How does a small helical protein hold on to a surface made largely of strands and loops? The site on this target, large ribosomal subunit protein bL9 from Candidatus Vogelbacteria, mixes greasy leucines and prolines with charged side chains and polar backbone. Burying the greasy parts is favorable, but stripping water from their polar neighbors has a cost.

The target sequence: MKVILLKNVPRVGERYEIKEVAPGYARNILFRQNLALPVTPENLKKAKTWQAGRERERAGGEELAETAAKKLTGYTLPMLAKASAEGHLFAGLDKNEVVSALTKETGIKLTAEALALAKPIKSLGLHQLSARLTGGREVQFQILVSPEK

The starting minibinder, 70 residues long: MSVEEFFERLSKIFGEEEVDEARRLLEKQGPGYAAVYVQLAEEIEEVDREQARQLIEAFIEGLRRALEQQ

Backbone model:
Amino acid sequence: MKVILLKNVPRVGERYEIKEVAPGYARNILFRQNLALPVTPENLKKAKTWQAGRERERAGGEELAETAAKKLTGYTLPMLAKASAEGHLFAGLDKNEVVSALTKETGIKLTAEALALAKPIKSLGLHQLSARLTGGREVQFQILVSPEK
Amino acid sequence: MSVEEFFERLSKIFGEEEVDEARRLLEKQGPGYAAVYVQLAEEIEEVDREQARQLIEAFIEGLRRALEQQ
């Protein structure tokens, strides 16, 4: 019998898929545990609505990540830091300071873990960085660290 | 590299008014900016024109902000 899955069911299918299963399995497991619905005209209409909603959420998330990637690729983030006359920062810039400045300048919100920075930045000038965005996309951008008065 | 050589390179990318603004802003800064503009001058020769323009805009923005923090 055909059923509409309400959740991901291992070895059967994914949420909102229509799958053929044994009638006893459907009645005794899937329906009892609210894991699926029988295929009826009414349930098919509901499933289409649910699938459309999920597809819009997924596409929206992918669109936001793509927009962030386009904005960050090749972007140069201006930052100020106190430094010696030789260009050595008195206090290094860590991931949290870079992420905060990026959000302030671009509105892009990253976790510190998304930023590939092994050690604090300790000198003025250009520094190449990369960030892992939602969906595993990786982008490269730069910061330009200028002396603060 | 001299500061004049830096501004000569900028003038190939920017108009005279923008270069003059950057010069006036930089004159108000201490010697630590040499560490920045020397690197920038080298980088703008190695990247395309659009990237070079963005690097210089970030530099100018840094200069403006440094003055606002007086």

The binder meets the site with helices 3 and 4. Helix 3 lies against target L124, L126, L144, S146 and P147, while helix 4 reaches from target G74, Y75 and T76 across to E105 and E148.

Every structure and binding outcome here comes from computation rather than experiment. Each step mutates the template, meaning the best design so far, and is compared with it.

## Step 1: A35I

What does A35I, a larger hydrophobic side chain on helix 3, do?

Prediction: It ranks higher, and I35 enters the template. The alanine touches only target L124, whereas isoleucine also reaches target E86. Elsewhere, binder E61 picks up target P78. The extra carbons probably cover loop surface that a methyl group leaves open.

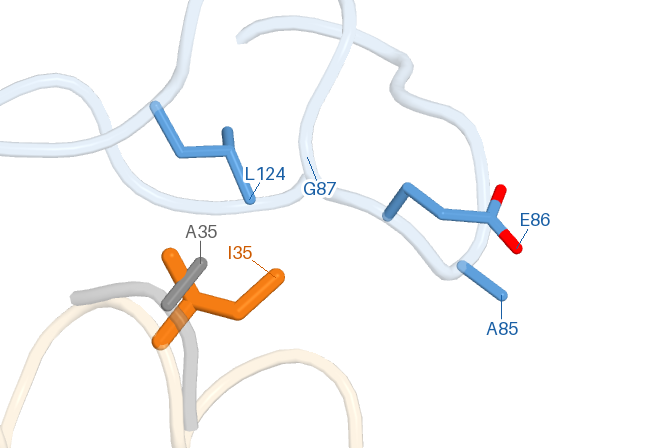
A35I, with the old side chain in gray, the new one in orange, and target A85, E86, G87 and L124 in blue. Only one of the repeated predictions is pictured each time, with dashes for its possible hydrogen bonds; some don't hold up in repeat predictions, and the text doesn't count them.

## Step 2: Q39A

What happens when Q39A trims a helix 3 glutamine to a methyl group?

Prediction: The variant scores far below the template. Q39 hydrogen bonds to the backbone of target L126, while alanine makes no lasting contact with the target. Losing that polar anchor is the likely cost, so Q39 stays.

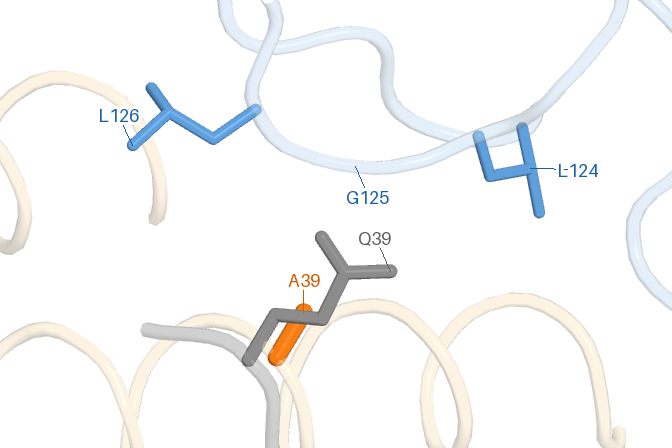
Q39A beside target L124, G125 and L126.

## Step 3: L40V

How does the shorter, beta-branched side chain of L40V fare on helix 3?

Prediction: It ranks lower and is dropped. Both side chains touch target L144, but with valine, binder L55 loses target T76 as binder A58 gains target L144. Valine's shorter reach may shift the packing, and it also suits helices less well.

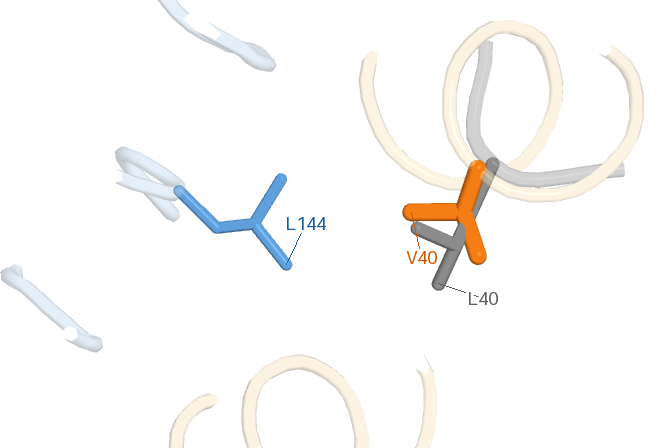
L40V beside target L144.

## Step 4: A58R

What comes of A58R, which puts a long, charged side chain on helix 4?

Prediction: This is expected to be a much weaker binder. A58 sits against target T76 and P78, and with arginine the complex has no reliable modelled arrangement. There is probably too little room there, and the template keeps alanine.

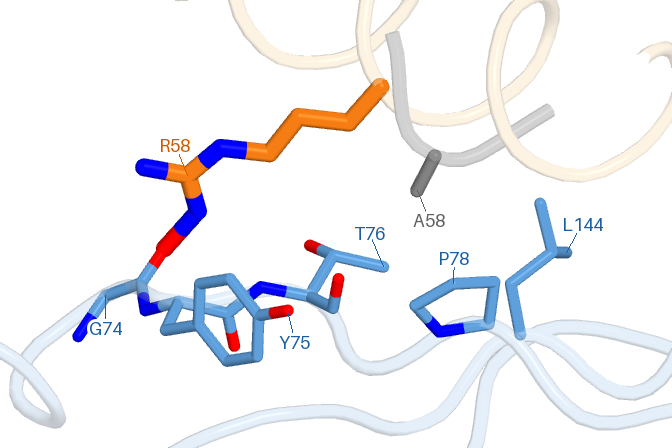
A58R among target G74, Y75, T76, P78 and L144.

## Step 5: Y33F

Does removing a hydroxyl from helix 3 with Y33F matter?

Prediction: The ranking is about the same, and Y33 is retained. Phenylalanine still rests on target S146 and P147 but cannot hydrogen bond to the P147 backbone. The ring seems to supply most of what this position offers.

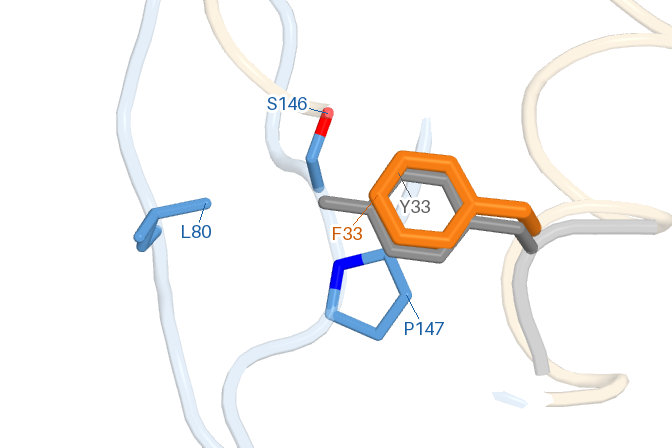
Y33F beside target L80, S146 and P147.

## Step 6: V38A

What is the effect of shrinking a helix 3 valine with V38A?

Prediction: The mutation is predicted to be harmless, with no gain either. Neither side chain has a steady contact with the target, which fits the unchanged result. The template keeps V38.

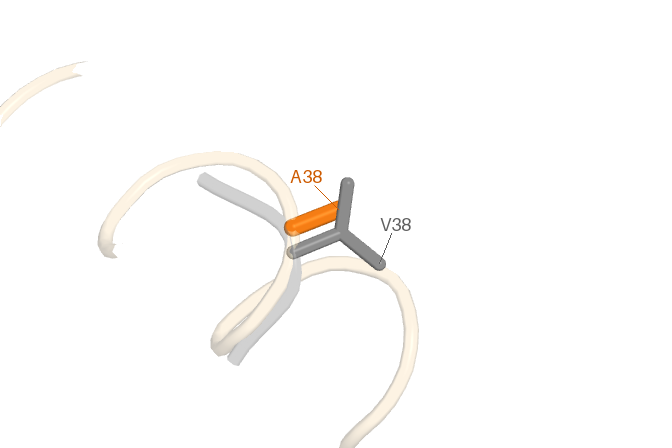
V38A, with no target residue close enough to be drawn.

## Step 7: A58L and R65K

How do A58L and R65K act together on helix 4?

Prediction: The pair ranks far lower and is discarded. In the template, A58 touches target T76 and P78, and R65 forms a salt bridge with target E105. The variant cannot be placed on the target with confidence. Crowding at position 58 would agree with step 4, but the lysine's share of the loss is unknown.

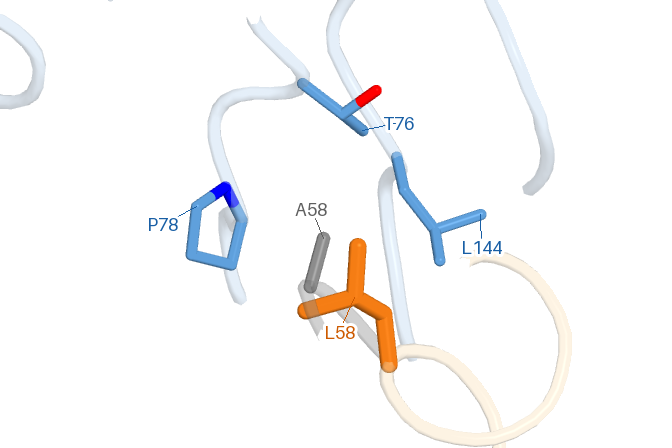
A58L beside target T76, P78 and L144.

## Step 8: E43F

What if E43F trades a helix 3 carboxylate for an aromatic ring?

Prediction: It scores below the template, so E43 remains. Phenylalanine keeps the contact with target L126 and adds target Q142, so the contacts do not explain the drop. One possibility is that a charged group is better suited to partial exposure to water here.

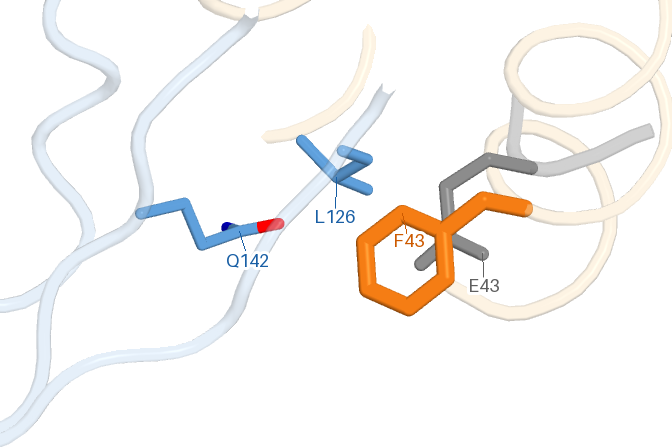
E43F beside target L126 and Q142.

## Step 9: I35E and Q69N

What follows from combining I35E on helix 3 with Q69N on helix 4?

Prediction: A much weaker binder is expected, and neither mutation is kept. I35 lies against target E86 and L124, and Q69 against target E148, but the variant has no dependable pose. A new negative charge beside that glutamate and leucine is a plausible cause, although the shorter side chain at 69 could contribute.

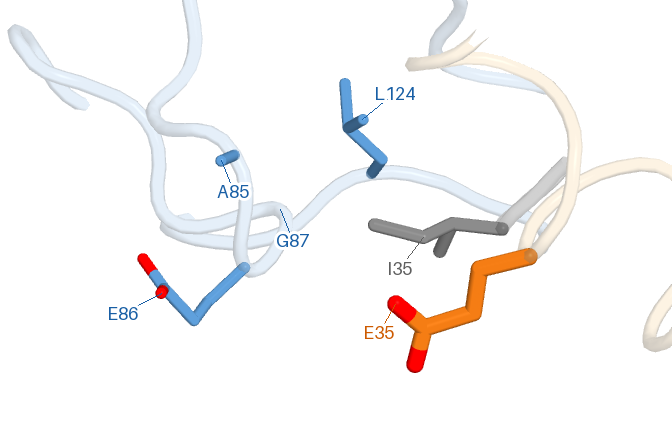
I35E, laid onto the earlier design's pose, with target A85, E86, G87 and L124.

## Step 10: Q54E

How does helix 4 respond when Q54E turns an amide into an acid?

Prediction: The variant scores about level with the template, which keeps Q54. Glutamine only grazes target G74, Y75 and T76, while glutamate leans on Y75 and hydrogen bonds to the T76 backbone. The cost of taking water from a charge may cancel the closer fit.

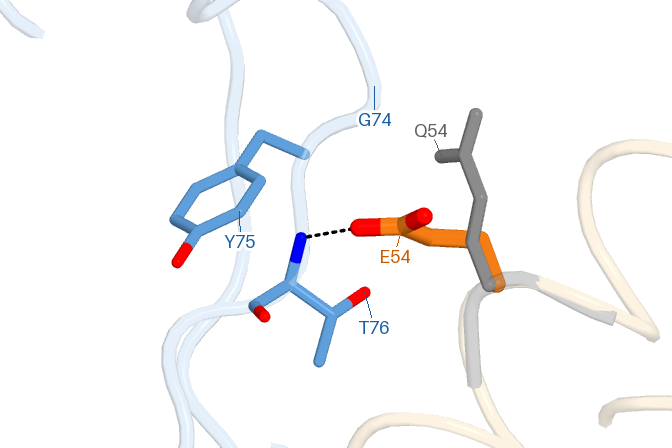
Q54E beside target G74, Y75 and T76.

## Step 11: L55I and Q69R

What do L55I and Q69R, both on helix 4, do as a pair?

Prediction: They score above the template, and both are carried forward. R69 adds a salt bridge to the existing contact with target E148 and reaches target L80, which binder A66 now touches too. I55 keeps target L126 but gives up T76, and binder V36 loses target L144. The charge pairing is an appealing explanation, but neither mutation is tested alone.

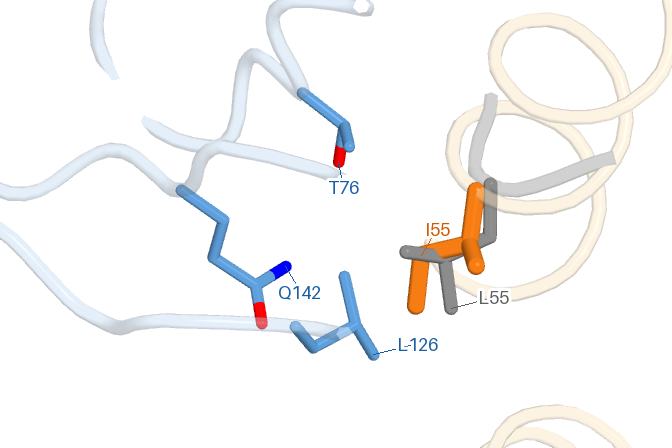
L55I beside target T76, L126 and Q142.

## Step 12: Y33F

How does Y33F behave with I55 and R69 in place?

Prediction: It again ranks about even, and tyrosine stays. As before, the ring holds its place on target S146 and P147 while the backbone hydrogen bond disappears. This supports the idea that the hydroxyl adds little.

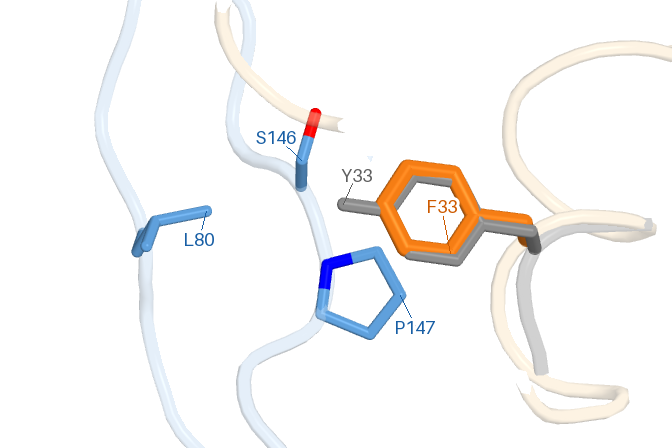
Y33F with target L80, S146 and P147.

## Step 13: G62N

What happens when G62N gives a helix 4 glycine an amide side chain?

Prediction: The mutation is predicted to be helpful, and N62 joins the template. Glycine only brushes target P78 and L80. Asparagine settles against both, and hydrogen bonds to target S146 and to the backbone of target M79 and L144. Although binder Q54 loses contacts with target T76, the new amide appears to fill a gap and link two stretches of target strand.

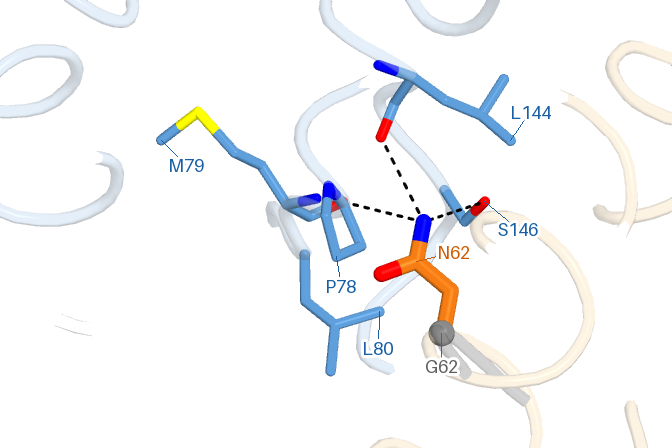
G62N among target P78, M79, L80, L144 and S146.

## Step 14: Q39M

What does Q39M, a nonpolar side chain of similar length, do on helix 3?

Prediction: It ranks far lower and is set aside. Q39 touches target G125 and hydrogen bonds to the backbone of target L126, while the methionine variant yields no convincing complex. Together with Q39A, this suggests that the amide matters and bulk cannot replace it.

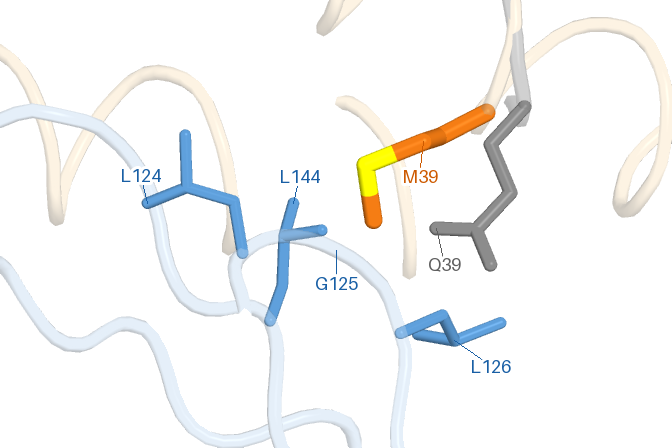
Q39M, laid onto the earlier design's pose, with target L124, G125, L126 and L144.

## Step 15: Q54N

Does shortening a helix 4 amide with Q54N change anything?

Prediction: The two designs score about alike, and Q54 is retained. In this template, glutamine touches target Y75 and bonds to the backbone of target T76. Asparagine bonds to the backbone of target G74 instead, and binder Q51 gains a hydrogen bond to target Q142. These polar arrangements seem interchangeable.

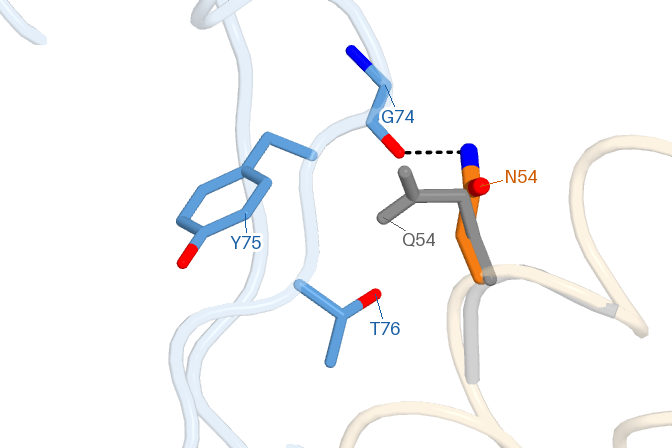
Q54N beside target G74, Y75 and T76.

## Step 16: F59V

What results when F59V replaces a helix 4 ring with a small branched group?

Prediction: The change is predicted to be very harmful, so F59 stays. Valine still touches target L144, but the surroundings shift. Binder Q54 loses its bond to the target T76 backbone and binder A66 leaves target L80, while binder L40 and Q51 gain contacts. The ring may brace the binder's own helices, a role that target contacts alone would not reveal.

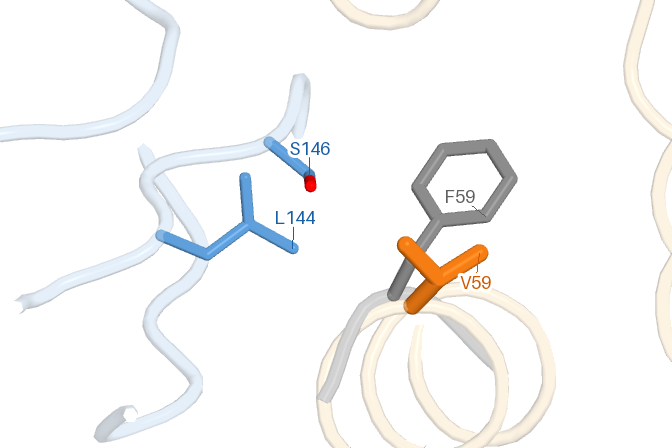
F59V beside target L144 and S146.

## Step 17: Y33F and I44L

How does Y33F fare alongside I44L, also on helix 3?

Prediction: The combination scores below the template and is not adopted. F33 keeps its contacts with target S146 and P147, minus the hydrogen bond, and neither residue at 44 steadily touches the target. Since Y33F is neutral in earlier templates, suspicion falls on I44L, perhaps through the binder's internal packing, but it is not tested alone.

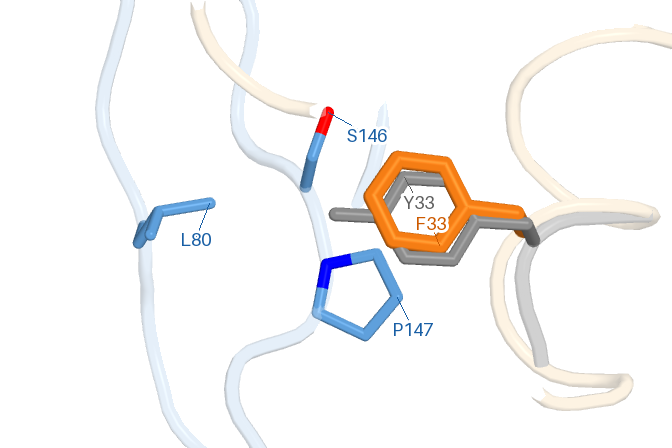
Y33F near target L80, S146 and P147.

## Step 18: N62L

What if N62L swaps the helix 4 amide for a hydrocarbon of similar shape?

Prediction: The variant is expected to be a weaker binder, and N62 remains. Leucine touches target P78, M79, L80, L144 and S146 but makes none of asparagine's hydrogen bonds. Binder A58 and E61 also lose target P78. Filling the space apparently does not make up for leaving its polar groups without partners.

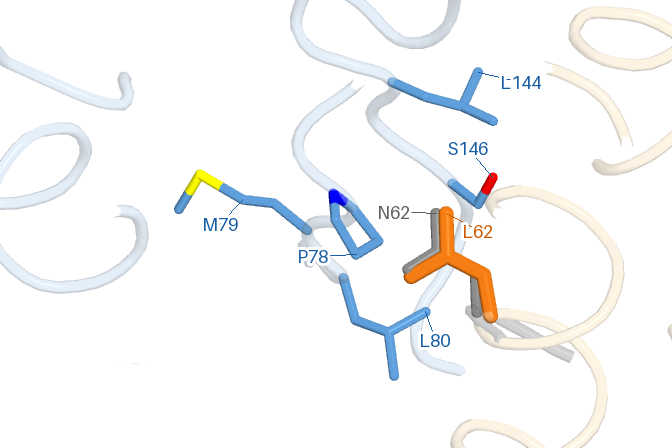
N62L among target P78, M79, L80, L144 and S146.

## What this target wants

The best design comes from step 13. It carries A35I, L55I, G62N and Q69R, ranks far higher than the start, and has a confidently predicted interface.

Its sequence: MSVEEFFERLSKIFGEEEVDEARRLLEKQGPGYAIVYVQLAEEIEEVDREQARQIIEAFIENLRRALERQ

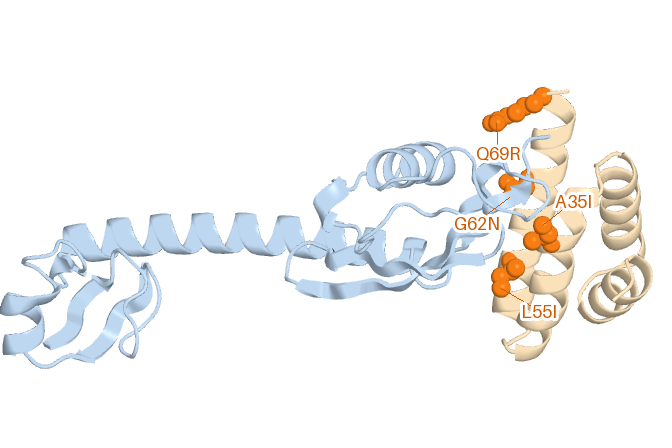
The whole final complex, with the target in pale blue, the binder in pale orange, and side chains that differ from the start as orange spheres.

The predictions favor amides where the binder meets certain stretches of target backbone: Q39 at target L126, and N62 between target M79, L144 and S146. The nonpolar replacements rank lower than these amides, by a wide margin at 39.

Around them, the predictions favor hydrophobic side chains sized to the space. That means I35 against target E86 and L124, L40 and F59 against target L144, and a small A58 over target T76 and P78. Arginines at binder 65 and 69 pair with target E105 and E148, though neither has its contribution isolated, and R69's gain comes together with I55.

There is more freedom at binder 33, where either aromatic ring serves as a single change, at 54, which accepts the polar alternatives tried, and at 38, which tolerates alanine. The predictions argue against bulk at 58, valine at 40 or 59, phenylalanine at 43 and, less certainly, a negative charge at 35 or leucine at 44.